Engineer: The site centres on a phenylalanine in a helix of our target, a phage ABA sandwich domain-containing protein from Bacillaceae. The binder is a nanobody, and both chains are numbered sequentially.

Target: MNKKDRIVREILGWKEHGKNCWYDVEKDAFVHESYFLPEKFMEHAMVIVKKLEMFGVKYRTNGVSIVCFDNAVGTGATLPEAITDAAYALIEDYYSVAENRS

Starting nanobody: QVQLQESGGGLVEAGGSLRLSCLGSGLIYSFSMVGWFRQAPGKEREFVASIFWRIGLINYADSVKGRFTISRDNAKNTVYLQMSSLKPEDTAVYYCAGSLSVTKLVWGQGTQVTVSS

Co-folded model of the target and the binder:
């Protein structure tokens, strides 16, 4: 499962539906994976940021290439890439802890 | 359609405790995140506590840290907020909310908590 798939599932709450598609439970509609490109578009990356901040996660950045969500750090050549990388790092930190706890 | 219903609010004296419940109809695990928010009269709605459903990440607002505890019971499709050491400034309507889509949340109707001095 790639970085985007993990972010979509764990942060956005979409359900996997076959190849290249997601099911948006609230809208009862299918969404092609090309509709959400947070590594490319700042508007899509900011959806991740706004949702995490709404639920209490602290967002910090140098504005260009480094992003922190709480203690999870992400980097990238662009701010959208750094945001996406940091969101994945946040999930991976807690995913590893959750697996170890049972 | 998934819905959320809060309960457990009421009148309590300062220093007291309450437990709020957020019951989801249908598929509560359809939410990626469930959280508690509150709104006092004339103020903006503010974040209180949250839990990421699958990975168990928990967050608290600084103003409630150490006093409030969020938890879940998967078998009952319920998220709880245990409130202790309540203060008059905790008086508000408390809402639970769940994240279902990119931009949208599902909100409960709210439950009033009143802390008297």

How do they meet?

Analyst: All structures and outcomes here are computed by a predictive model, not measured. That phenylalanine, target F55, touches binder M33, F37, F47, S50, S99 and L105. CDR2 also reaches target L90, I91 and Y94, while CDR3 lies by target W14, E26 and K51.

Engineer: What does M33→Y/L57→Y do to the binder?

Analyst: It is inferior by the score. In CDR1, M33 packs against target I11, K51 and F55; in CDR2, L57 rests on target L90 and Y94. With both tyrosines, no reliable pose emerges. Either ring may be too bulky.

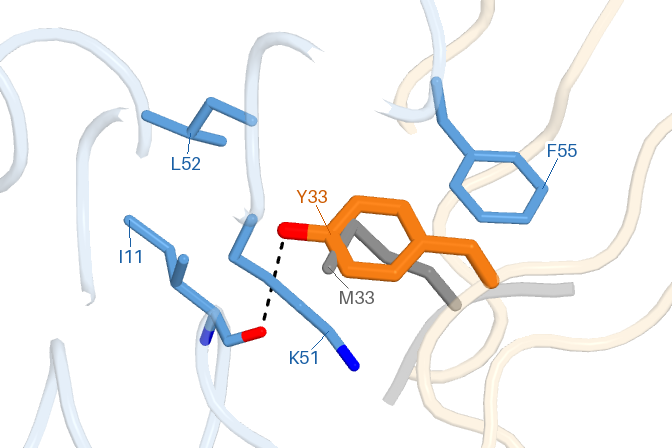
M33→Y near target I11, K51, L52 and F55, with the old side chain gray, the new one orange and target residues blue. Each close-up shows one of several predicted models, with close polar atoms joined by dashes; the description keeps to bonds found in a majority of the models.

Engineer: And M33→I?

Analyst: Far superior by the score, so it becomes the incumbent, the design to beat. Isoleucine keeps target I11 and F55 but leaves K51. Binder V102 gains target L12, while L100 loses E26. A compact, branched side chain probably fits this hydrophobic spot better than flexible methionine.

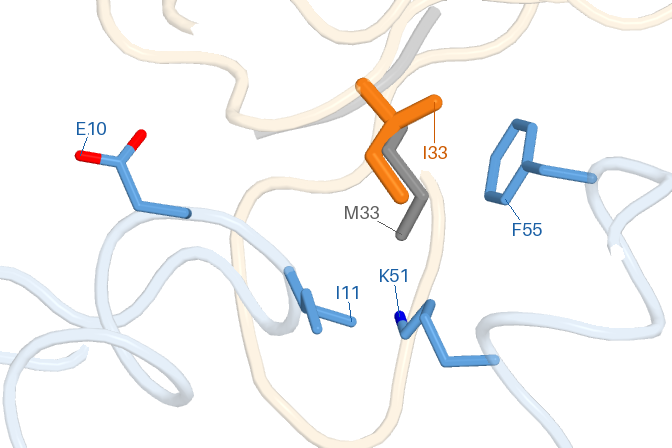
M33→I beside target E10, I11, K51 and F55.

Engineer: What about K104→Y in CDR3?

Analyst: The score is about level, and the incumbent stays. Tyrosine lies against target E26 as lysine does, though binder V102 loses target L12. The positive charge seems dispensable.

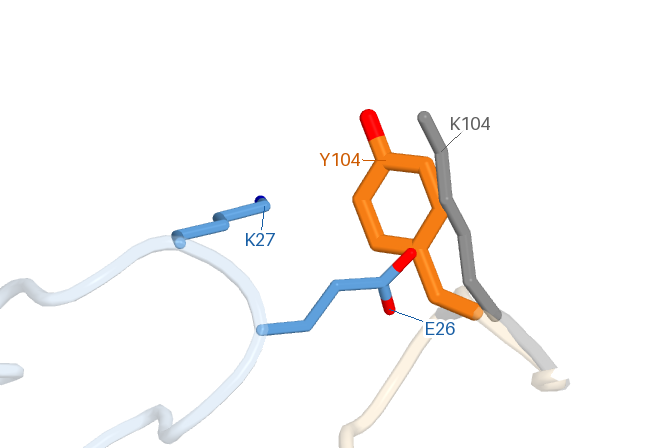
K104→Y with target E26 and K27.

Engineer: S101→V, in the same loop?

Analyst: That design is far inferior by the score. The backbone still bonds to target K51, but serine's hydrogen bond to target E26 goes, and binder S32 and I33 stop packing on target I11. Beyond removing a hydroxyl, the branched side chain may disturb how the loops sit.

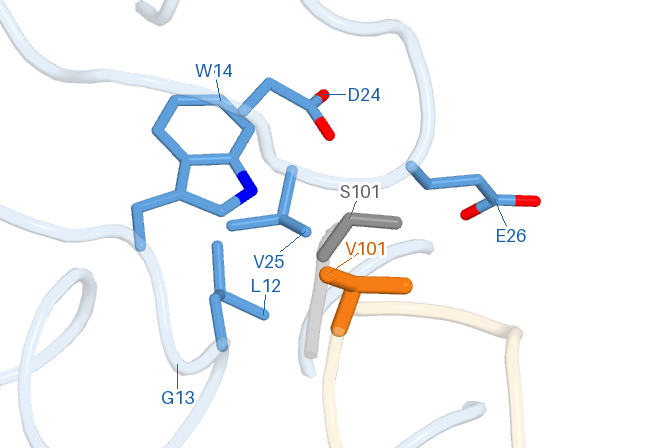
S101→V among target L12, G13, W14, V25 and E26.

Engineer: How does K104→N fare?

Analyst: It roughly ties the incumbent and is not kept. Asparagine only grazes target E26, K27 and K51, so lysine's packing on E26 apparently contributes little.

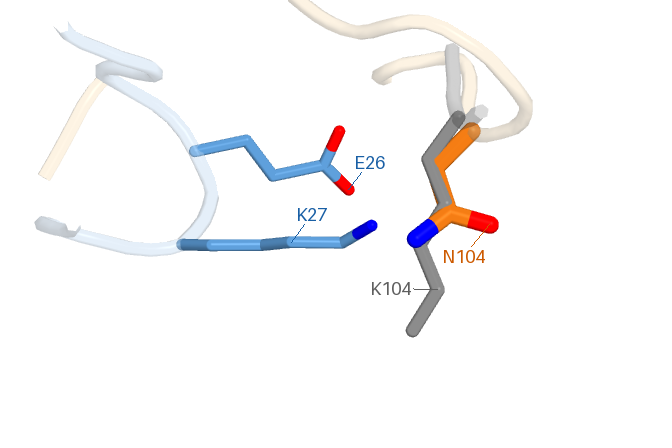
K104→N near target E26 and K27.

Engineer: S50→T/I55→L, both in CDR2?

Analyst: By the score, far inferior. Binder S50 hydrogen-bonds to the backbone of target F55, and binder I55 packs against target I91 and Y94. Both mutations are conservative, yet the model cannot place this design confidently. Shape may matter at either position.

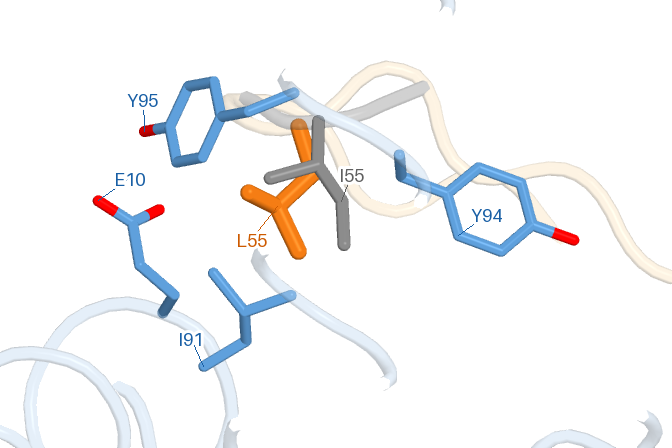
I55→L with target E10, I91, Y94 and Y95.

Engineer: What comes of I33→L/L57→W?

Analyst: A far inferior score. The incumbent's contacts, I33 with target I11 and F55, and L57 with target L90 and Y94, give way to an uncertain pose. Leucine's different branching or tryptophan's bulk could be responsible.

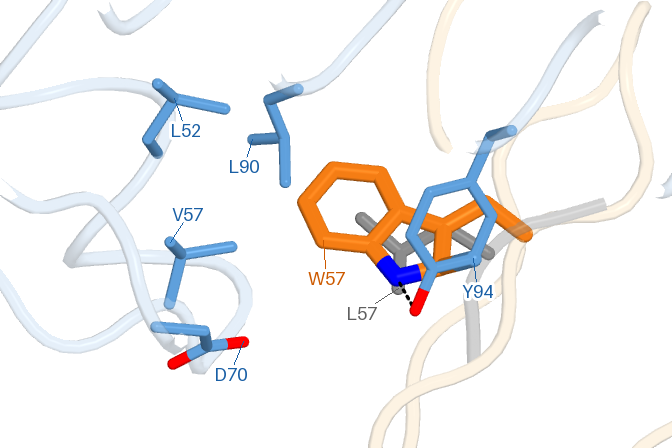
L57→W amid target L52, V57, D70, L90 and Y94.

Engineer: Take K104→Y/L105→N.

Analyst: This pair is superior by the score and becomes the incumbent. Binder N105 gives up leucine's contact with target F55, keeps M54 and hydrogen-bonds to K51. Framework W107 also gains target M54, and Y104 lies on target E26. Since K104→Y alone is neutral, the gain probably comes from asparagine, whose amide suits a lysine partner.

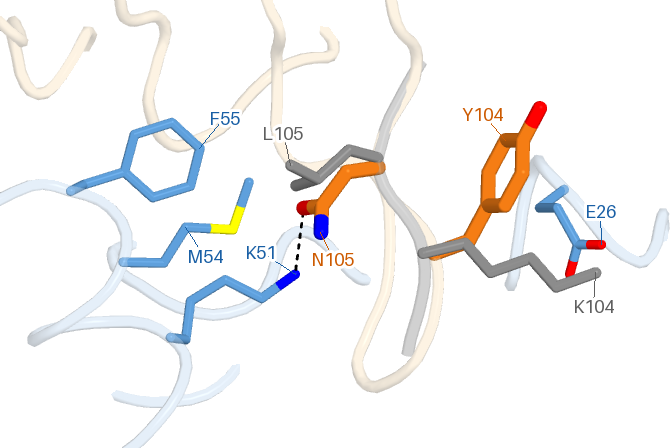
L105→N and K104→Y with target E26, K51, M54 and F55.

Engineer: What happens with S99→Q?

Analyst: The score makes it far inferior. Serine, in CDR3, hydrogen-bonds to target K51 and the L12 backbone and touches F55. Glutamine yields no dependable pose, perhaps because a long polar side chain fits poorly here.

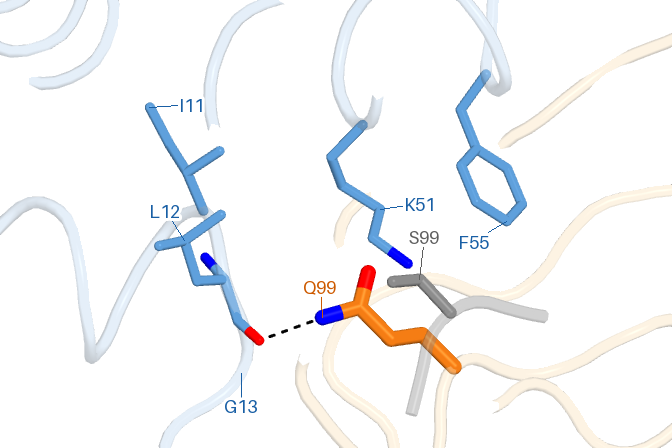
S99→Q among target I11, L12, G13, K51 and F55.

Engineer: And its neighbours, G98→H/L100→M?

Analyst: Inferior by the score. G98 skims target F55, whereas histidine holds no consistent contact. Methionine trades leucine's faint contacts with target L12, G13 and W14 for packing on V25, and binder V102 loses target L12. That loss may matter, but neither mutation can be singled out.

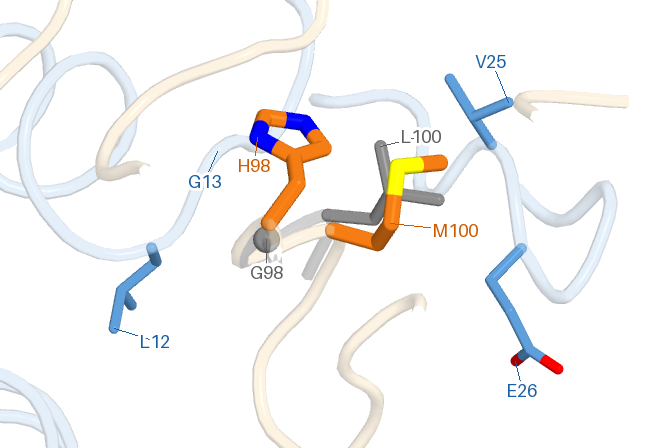
L100→M and G98→H with target L12, G13, V25 and E26.

Engineer: F31→Y/A97→G?

Analyst: It too scores as inferior. Binder position 31, in CDR1, loses a faint contact with target K15, while position 97, in CDR3, grazes target F55 either way. The contacts don't explain the drop.

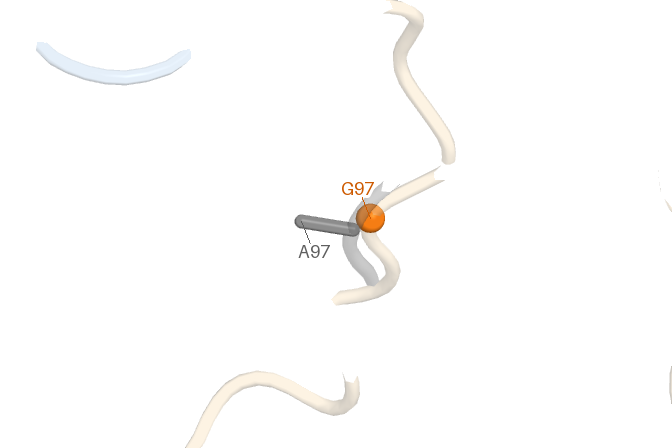
A97→G, with no target residue near enough to draw.

Engineer: What does S50→N do?

Analyst: It leaves the design far inferior by the score. Serine nestles against target F55 and bonds to its backbone; with asparagine, the pose becomes uncertain. This lone mutation suggests little room for a larger side chain.

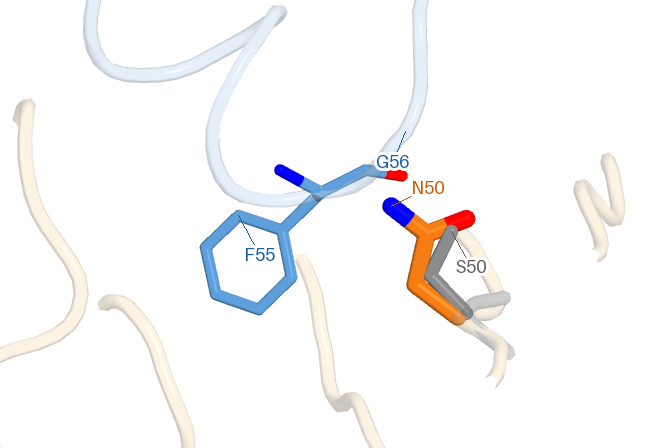
S50→N laid onto the earlier design's pose, beside target F55 and G56.

Engineer: How about G35→S/R54→W?

Analyst: Far inferior by the score, with no trustworthy pose. Binder G35 just reaches target F55, and R54 forms a salt bridge with target E10 despite the like charge of nearby R9. Tryptophan cannot form that bridge, and serine may crowd position 35; either could be at fault.

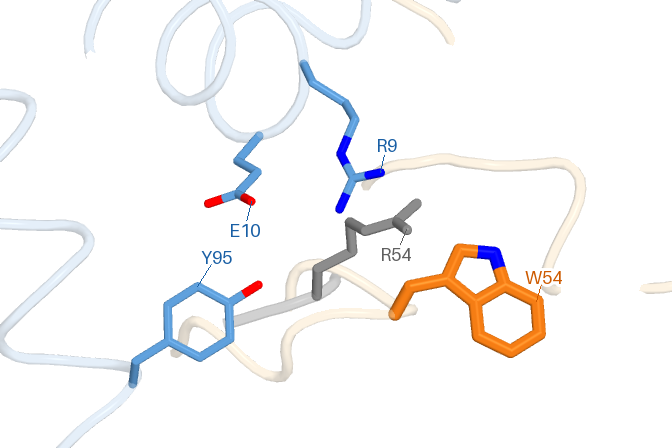
R54→W near target R9, E10 and Y95.

Engineer: Where does S99→I/V102→P land?

Analyst: Far superior by the score, making it the incumbent. Isoleucine replaces serine's hydrogen bonds with packing against target L12, K51 and F55. Proline keeps target L12 and W14 but leaves V47. Binder Y29, S32 and N59 gain hydrogen bonds to target K15, G13 and D70 respectively, while binder S101 loses a backbone bond to target L12. Isoleucine may fill a hydrophobic hollow and proline may stiffen CDR3, but their shares are unknown.

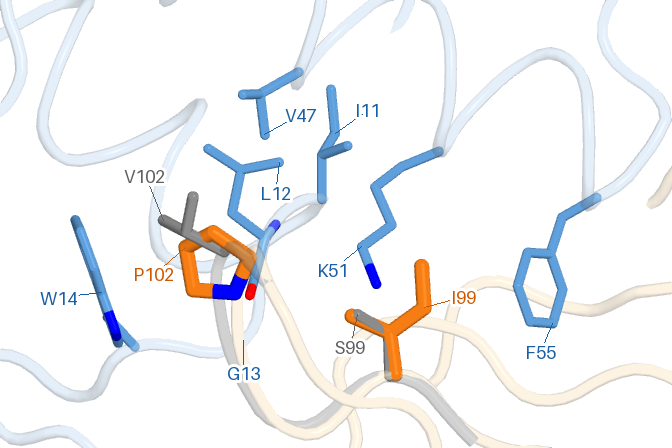
S99→I and V102→P among target L12, W14, V47, K51 and F55.

Engineer: What of I55→V/L57→D?

Analyst: The design is inferior by the score, and its pose shifts. Valine keeps target Y94 but swaps E10 and I91 for V97, A98 and a backbone bond to R101. Aspartate leaves target L90 and Y94, only brushing R101. In CDR1, binder F31 gains contacts while Y29 and S32 lose some. A smaller side chain and a charge probably suit this hydrophobic patch poorly.

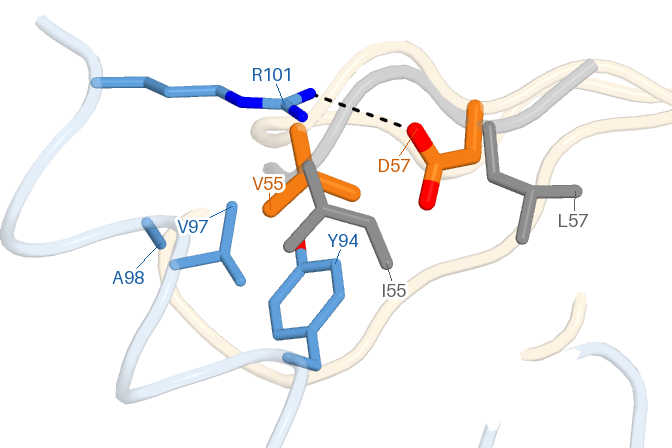
I55→V and L57→D near target Y94, V97, A98 and R101, with the old binder laid onto the new pose.

Engineer: And G35→V/L57→V?

Analyst: The score puts it far inferior, and no convincing pose forms. Valine adds bulk where glycine sits near target F55, and shortens the side chain that reaches target L90 and Y94. Either might be the cause.

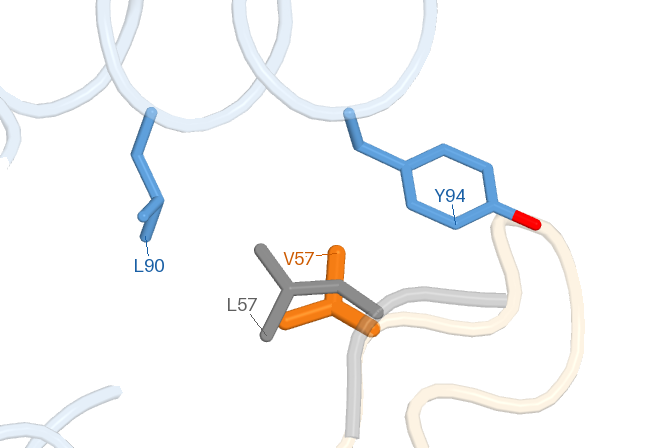
L57→V with target L90 and Y94.

Engineer: S32→R, in CDR1?

Analyst: It is inferior by the score. Serine packs against target E10 and I11 and bonds to the backbones of I11 and G13. Arginine bonds to the target's R9 backbone instead, bringing positive charge near R9 and K15, and binder Y29 loses its bond to K15. New contacts from binder F52 and N105 to target F55 evidently don't compensate.

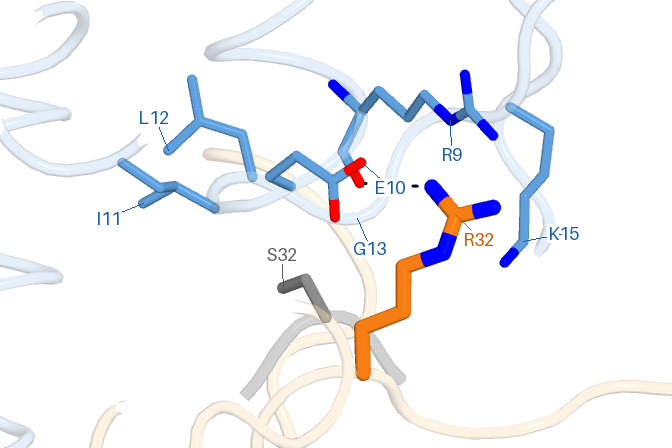
S32→R near target R9, E10, I11, G13 and K15.

Engineer: What about S32→D/S50→T?

Analyst: By the score it is far inferior, with an unresolved pose. Both serines hydrogen-bond to target backbone. Aspartate cannot donate such a bond and would sit near target E10, while threonine may crowd target F55. The blame cannot be divided.

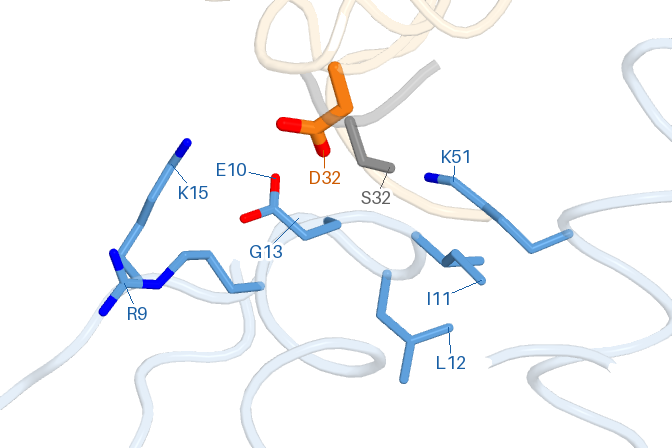
S32→D among target R9, E10, I11, G13 and K15.

Engineer: How does S101→T/Y104→F do?

Analyst: It scores as far inferior and has no credible pose. In the incumbent, the S101 backbone bonds to target K51, and Y104 rests on target E26. Position 104 tolerates varied side chains in earlier designs, so I suspect threonine, branched like the valine tried there, though it is not isolated.

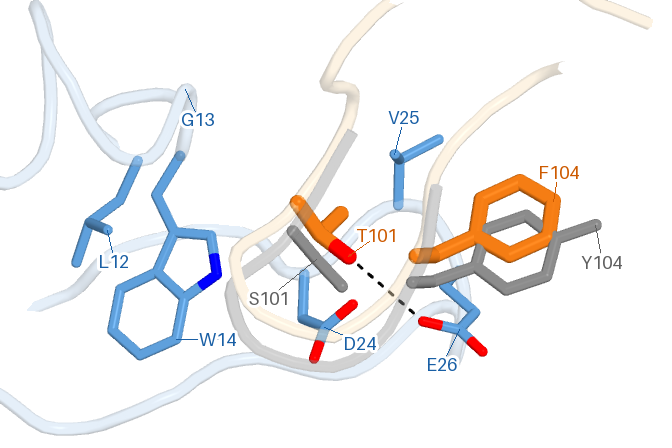
S101→T and Y104→F with target L12, W14, D24, V25 and E26.

Engineer: Which design is best overall?

Analyst: The one carrying M33→I/S99→I/V102→P/K104→Y/L105→N. It is far superior to the start by the score, with a confidently predicted interface.

Final nanobody: QVQLQESGGGLVEAGGSLRLSCLGSGLIYSFSIVGWFRQAPGKEREFVASIFWRIGLINYADSVKGRFTISRDNAKNTVYLQMSSLKPEDTAVYYCAGILSPTYNVWGQGTQVTVSS

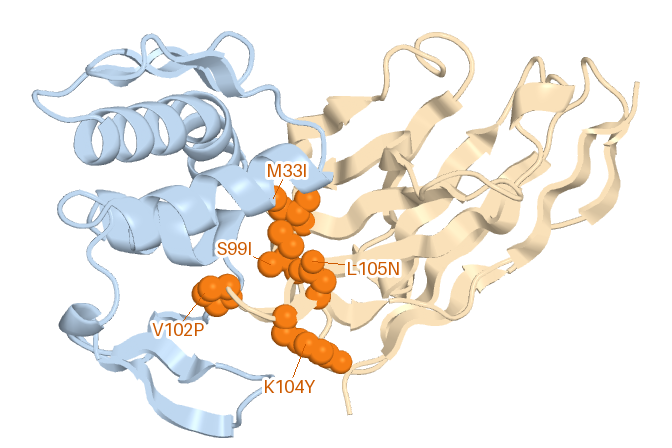
The whole final complex, target pale blue and binder pale orange, with side chains that differ from the start as orange spheres.

Engineer: So what does this target want?

Analyst: The predictions favor hydrophobic cover around target F55, I11 and L12, supplied by binder I33, I99, P102 and framework F37 and F47. Binder I55 and L57 offer medium-sized aliphatic side chains to target L90, I91 and Y94. Small serines at binder 32 and 50 reach target backbone, and serine is preferred at 101. Among polar partners, binder N105 meets target K51 and binder R54 meets target E10, while position 104 looks permissive.

The predictions disfavor asparagine at binder 50, glutamine at 99, valine at 101 and arginine at 32. Designs that enlarge G35, put threonine at 50 or replace L57 also lose, though each carries a second mutation, so those warnings are less certain.